Substitutions in a minibinder against nicotinamide-nucleotide amidase

Our target is nicotinamide-nucleotide amidase from Actinomycetes: MAQLSDENLIETIAERLAETGRTLSVAESLTCGRVASTLGSGPDTKTWLRGGVVAYQTEVKQRVLGVTPGPVVSARCAEELAVGVARLLESDISIATTGAGGPGPEEGEPEGTVFLGWSVDGVVGSERHDFDGEPAEILDQTVRQVLERLERLLRAT

We start from this 88-residue minibinder: MSESDEALAYLNIDINVKKLSEKIKEILREALEAAFEIVKEKSLEKAKEKAKKILEKLKEEGKDLDFSVEVSEEGDAIEISITIKKKN

Predicted structure:
Amino acid sequence: MAQLSDENLIETIAERLAETGRTLSVAESLTCGRVASTLGSGPDTKTWLRGGVVAYQTEVKQRVLGVTPGPVVSARCAEELAVGVARLLESDISIATTGAGGPGPEEGEPEGTVFLGWSVDGVVGSERHDFDGEPAEILDQTVRQVLERLERLLRAT
Amino acid sequence: MSESDEALAYLNIDINVKKLSEKIKEILREALEAAFEIVKEKSLEKAKEKAKKILEKLKEEGKDLDFSVEVSEEGDAIEISITIKKKN
Repeated sequence: MAQLSDENLIETIAERLAETGRTLSVAESLTCGRVASTLGSGPDTKTWLRGGVVAYQTEVKQRVLGVTPGPVVSARCAEELAVGVARLLESDISIATTGAGGPGPEEGEPEGTVFLGWSVDGVVGSERHDFDGEPAEILDQTVRQVLERLERLLRAT
Repeated sequence: MSESDEALAYLNIDINVKKLSEKIKEILREALEAAFEIVKEKSLEKAKEKAKKILEKLKEEGKDLDFSVEVSEEGDAIEISITIKKKN
């Protein structure tokens, strides 16, 4: 059920990107490559998936993607990750994940606090979520939310 | 100058509740569409009109929640910030 719904989202995302000739990049912290792997399972990835950066450590976020000093479990970091990876990988669209994936809190934020960031057509956005469950479930929900966000972004552009 | 690198609009959504109804999620999708229309129109007044309509729809669908929708300017960009939380 959930797995089939995710496959439908991936196919829809891939179809829209291929149709519009647009490219996508991802920046990942807590999801540590799962977003890229999930998207890579879709059709026609050579036409639209530029790649991604796993920026797990704060220093990597700063040095590789140009994140400014400050909290990494934050809307600002998510936005900066998305802008940075779009610039680095020269994609039309980008999406980023950062947050407290657990176990335990990070930067005073409880586990399950997750921010998505994105950049497309001159709009930079972010969204905060408070996910329930064990760390593995938090990561699953994060990846699912990325797919839902991408589908909505592509429909709106 | 690298003006092409600057954002034309920002959309920040702070969802401070565990779950959202599908109807509220659809209204938030309208907020995404509004952000992209704002890039085309470049009008603070029209952005505020869209924000007001979005807030009205959210309040209608989520009577057990508190919503705020704020519109501001960040340099040359228009920023829309949406916060969703439980009522006191």

Every structure and outcome here is computed, and none is measured in an experiment.

1. A7I renders the binder more potent in predicted binding. This loop position rests against the target's V124 both before and after, so the branched isoleucine may simply fit that hydrophobic neighbour better. The mutant becomes the incumbent, the best design so far, on which we build.

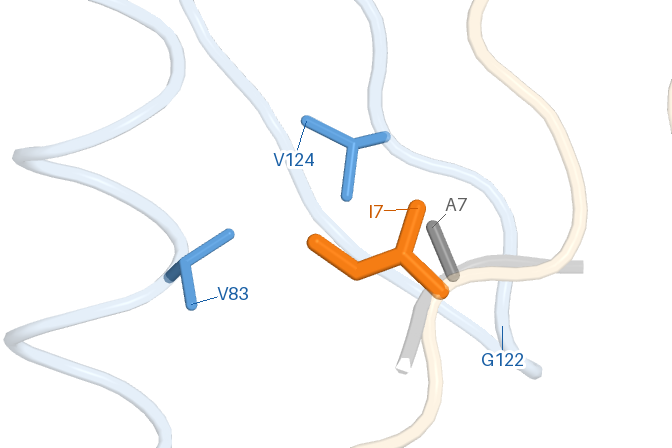
A7I beside target V83, G122 and V124, with the old side chain gray, the new one orange and target residues blue. Throughout, dashed lines are the polar contacts of just the one model drawn; the text follows the consensus of the predictions, so the two can differ.

2. What A9L+F36L does to predicted binding is reduce it sharply. In the incumbent, the backbone of strand residue A9 hydrogen-bonds to target G122 and V124, while helix residue F36 lies in a largely hydrophobic target patch including W118, V120, V123 and L153. The mutant cannot be placed reliably on the target. Crowding at 9 or poorer filling at 36 could be responsible, and we keep neither substitution.

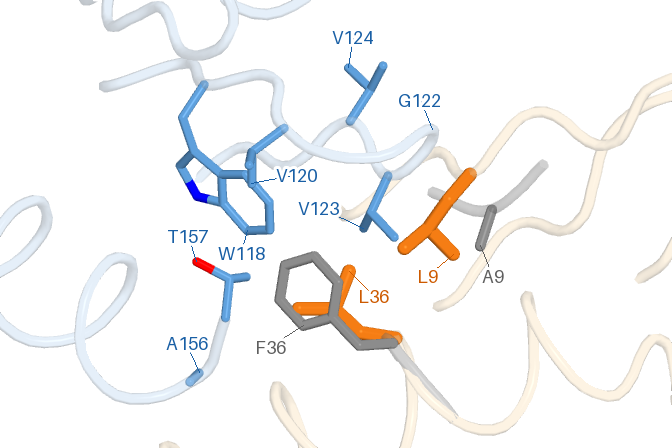
A9L+F36L laid onto the incumbent's pose, near target W118, V120, V123 and V124.

3. Taken together, E6R+F36K may well bind far less tightly than the incumbent, by prediction. The binder's loop residue E6 only grazes target G122, whereas lysine at 36 brings a charge to the hydrophobic patch. That makes F36K a suspect, but with two substitutions and no dependable bound structure, we cannot assign blame. The incumbent stays.

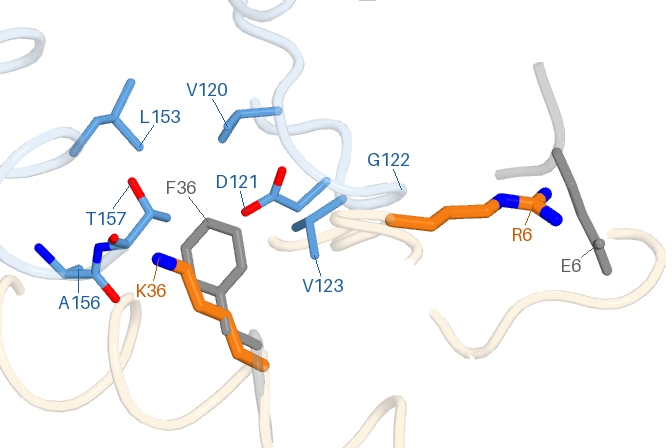
E6R+F36K laid onto the incumbent's pose, near target V120, D121, G122 and L153.

4. As a variant of the incumbent, Y10E is predicted to be a weaker binder. The tyrosine, on the binder's first strand, lies against target E79 and V124. Glutamate gives up that packing and puts a negative charge near target E79, which probably repels it. A hydrogen bond from binder D5 to target R87 also goes. We keep tyrosine.

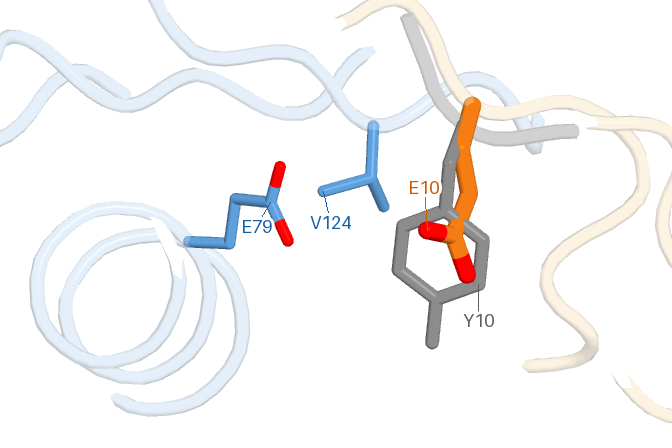
Y10E with target E79 and V124.

5. With Y10S+F36R, the binder is expected to bind much less avidly. Two aromatic rings go at once, one from beside target E79 and V124, the other from the hydrophobic patch. No trustworthy complex emerges, so lost packing is only a guess, and we cannot separate the two effects. Both substitutions are dropped.

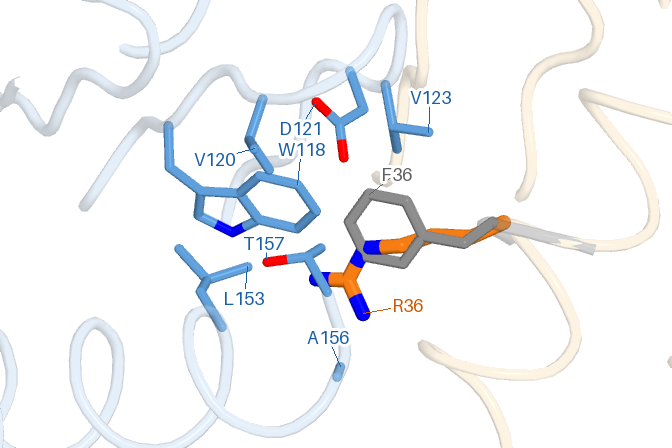
F36R laid onto the incumbent's pose, near target W118, V120, D121 and L153.

6. We try D5Y, and modelled binding drops steeply. In the incumbent, this loop aspartate makes a backbone hydrogen bond to target R87. A bulky, neutral ring may suit the loop or the nearby positive charge less well, but the mutant's placement is too uncertain to tell. D5 stays.

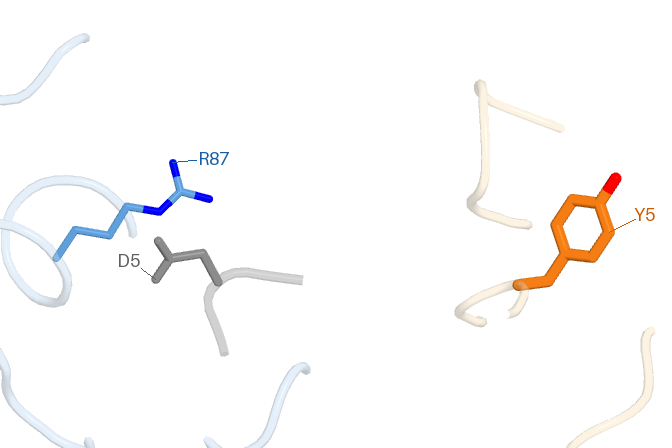
D5Y laid onto the incumbent's pose, near target R87.

7. A9R renders the binder far less potent in predicted binding. The alanine touches target V123, just where the binder's backbone pairs with target G122 and V124. We get no reliable arrangement for the mutant, but a long, charged side chain plausibly has no room where the chains come so close. We keep alanine.

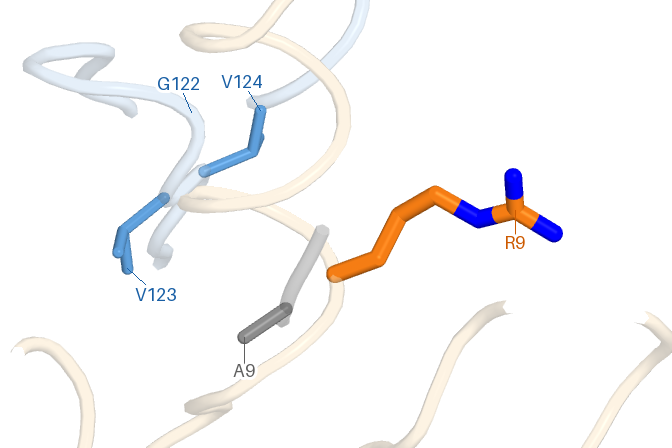
A9R laid onto the incumbent's pose, near target G122, V123 and V124.

8. What I15W+N16Y does to computed binding is reduce it greatly. Binder I15 ends the first strand, bonding backbone to backbone with target R128, and loop residue N16 only brushes target R128 and D130. Two large rings might disturb this end of the pairing, though no clear binding mode emerges to show it. Neither is carried forward.

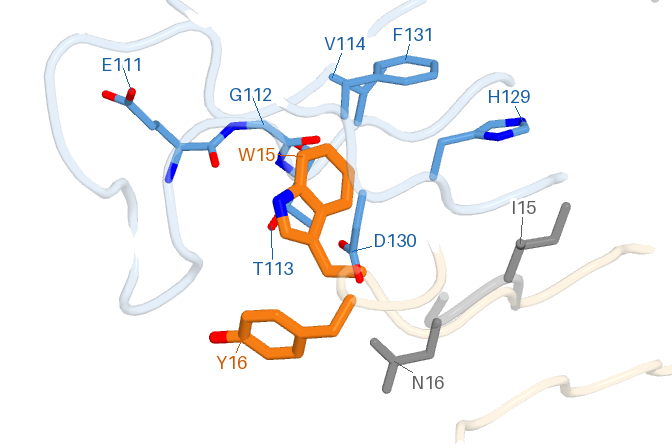
I15W+N16Y laid onto the incumbent's pose, near target E111 to V114 and H129 to F131.

9. Taken alone, I15H is predicted to bind far less tightly than the incumbent. Histidine could in principle make the same backbone bond to target R128, yet the mutant finds no convincing position. The contacts do not explain this; perhaps isoleucine, which favors strands, holds the binder's backbone in shape. I15 stays.

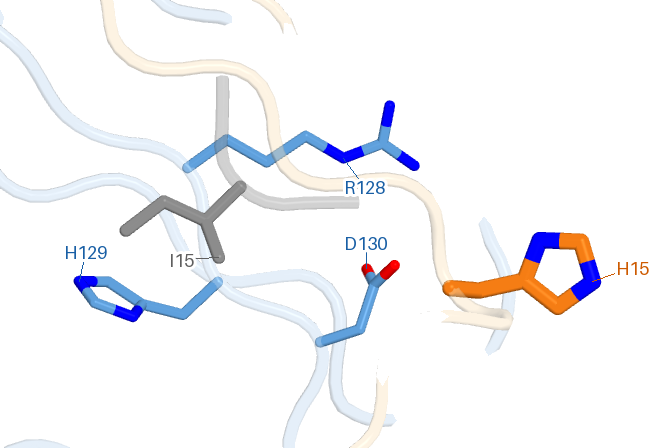
I15H laid onto the incumbent's pose, near target R128, H129 and D130.

10. As a variant of the incumbent, D14Y is a much weaker binder in the prediction. The strand aspartate lies against target R128 and forms a salt bridge with it. Tyrosine keeps the contact without the charge pairing, and binder F36 loses touch with target W118. The salt bridge need not be the main cause, since the ring's bulk may shift how the binder sits. We keep D14.

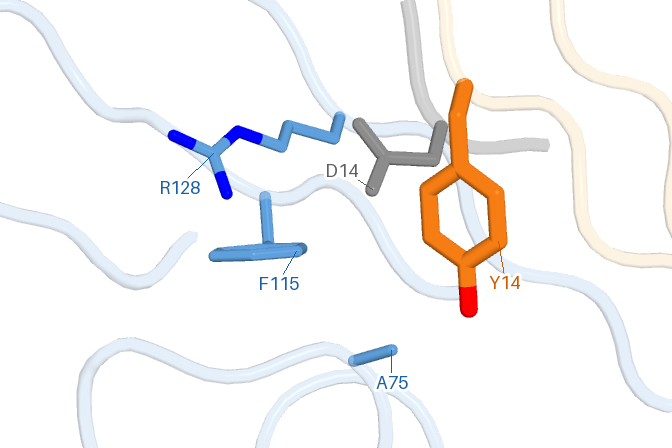
D14Y with target A75, F115 and R128.

11. With N16R, the binder is expected to bind more avidly. Where asparagine hardly reaches the target, arginine lies against target R128. Arginines can stack despite their like charges, which may be the benefit here. Still, binder D14 loses its salt bridge to target R128, and binder D5 its bond to target R87, so the contacts explain the gain only partly. This mutant, carrying A7I and N16R, becomes the incumbent.

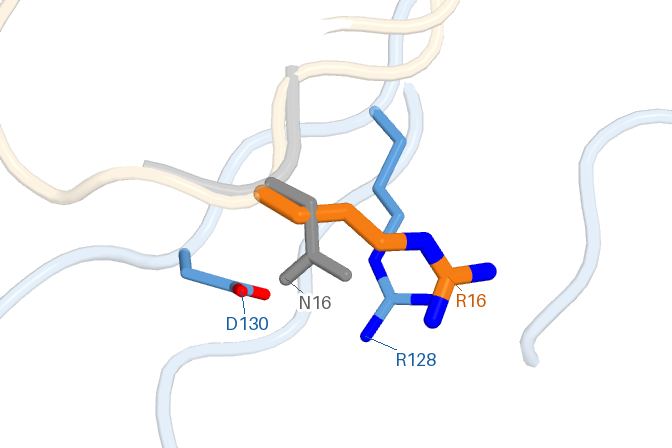
N16R with target R128 and D130.

12. We try F36S, and modelled binding falls a long way. Phenylalanine spans the target's hydrophobic patch, while the small, polar serine just skims target V123. Binder E22 and E26 gain salt bridges to target R152 and R155 respectively, but these apparently cannot make up for the uncovered patch. F36 stays.

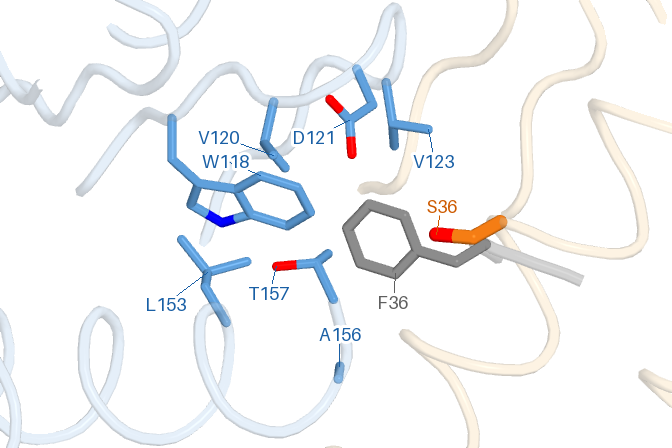
F36S with target W118, V120, V123, L153 and A156.

13. I7A+R29D renders the binder more potent in predicted binding. On the binder's first helix, R29 sits near the like charge of target R152; aspartate instead forms salt bridges with target R152 and R155. Binder E22 and K25 also gain salt bridges, to target R152 and E148 respectively, and the restored A7 still touches target V124. The charge reversal is a plausible explanation, but no mutant isolates it. Both substitutions enter the incumbent.

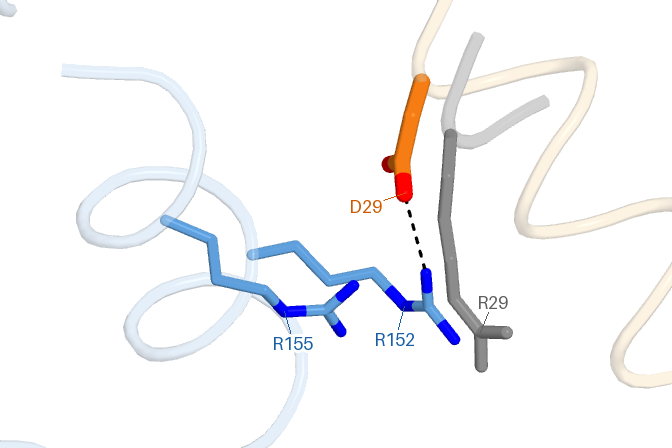
R29D with target R152 and R155.

14. What L32F does to computed binding is reduce it. This helix leucine nestles against target W118, L153 and A156. Phenylalanine keeps the first two but trades A156 for target R149, suggesting that the flat, larger ring fits this spot less well. We keep leucine.

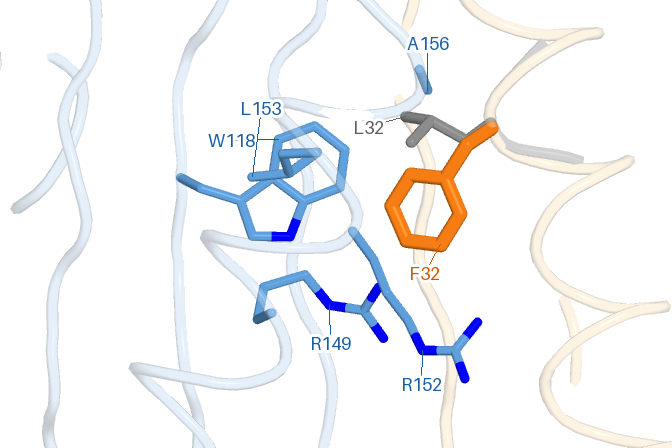
L32F with target W118, R149, R152, L153 and A156.

15. Taken alone, A7L is predicted to bind less tightly than the incumbent. Leucine loses alanine's contact with target V124 and only grazes target G122 and V123, while binder K25 stops packing against target R152. Since isoleucine helps in the starting design, shape seems to matter more here than hydrophobic bulk. A7 stays.

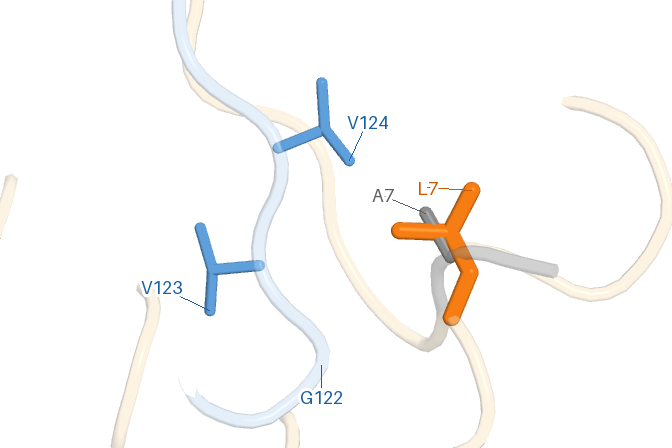
A7L with target G122, V123 and V124.

16. As a variant of the incumbent, Y10R is predicted to be about equally effective. The binder exchanges packing against target V124 for a salt bridge with target E79, and the two may roughly cancel. Alongside Y10E, this suggests that the position accepts positive charge more readily than negative. The incumbent is unchanged.

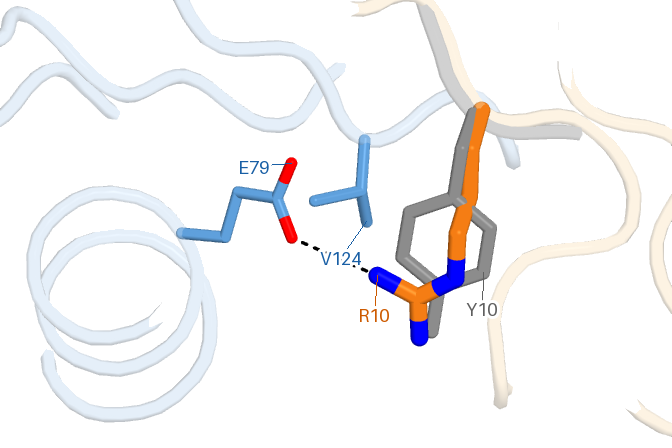
Y10R with target E79 and V124.

17. With N12D+F36R, the binder is expected to bind much as before. On the strand, D12 keeps asparagine's hydrogen bond to target S126 but sits near the like charge of target E79. Binder R36 replaces the ring's packing with a salt bridge to target D121 and a hydrogen bond to the backbone of target L153. Polar contacts may therefore compensate in this background, although neither substitution is tested alone. We keep the incumbent.

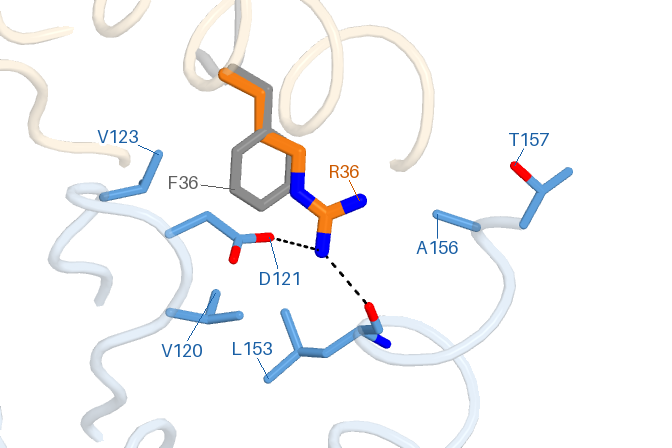
F36R with target V120, D121, V123, L153, A156 and T157.

The best design overall is mutant 13, which differs from the start by N16R+R29D and is predicted to bind far better, with a confidently modelled interface: MSESDEALAYLNIDIRVKKLSEKIKEILDEALEAAFEIVKEKSLEKAKEKAKKILEKLKEEGKDLDFSVEVSEEGDAIEISITIKKKN

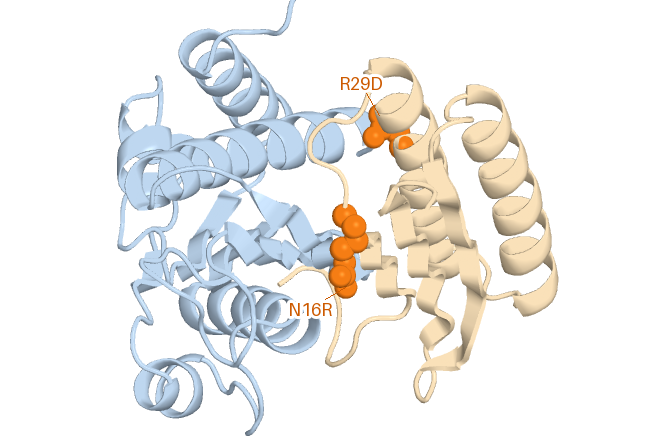
The whole final complex, with the target pale blue, the binder pale orange and the side chains changed by N16R+R29D as orange spheres.

So what does this target want from a binder? The predictions favor a strand, with its lead-in loop, that pairs binder residues 8 to 15 with the target backbone from G122 to R128. Along it, they favor a small alanine at 9, aspartate at 14 and isoleucine at 15, followed by arginine at 16 against target R128. Binder position 10 takes tyrosine or arginine, and position 7 takes alanine or isoleucine against target V124.

On the binder's helix, the predictions favor leucine at 32 and phenylalanine at 36 to cover the hydrophobic patch; arginine at 36 holds level only in the later background, alongside N12D. The best design also matches charges, with binder E22 and D29 facing the target's R152 and R155 region, and binder K25 facing target E148.

The predictions argue against a long side chain at binder position 9, an acid at 10, histidine at 15, leucine at 7 and serine at 36, and against the aromatic rings tried at 5, 14 and 32.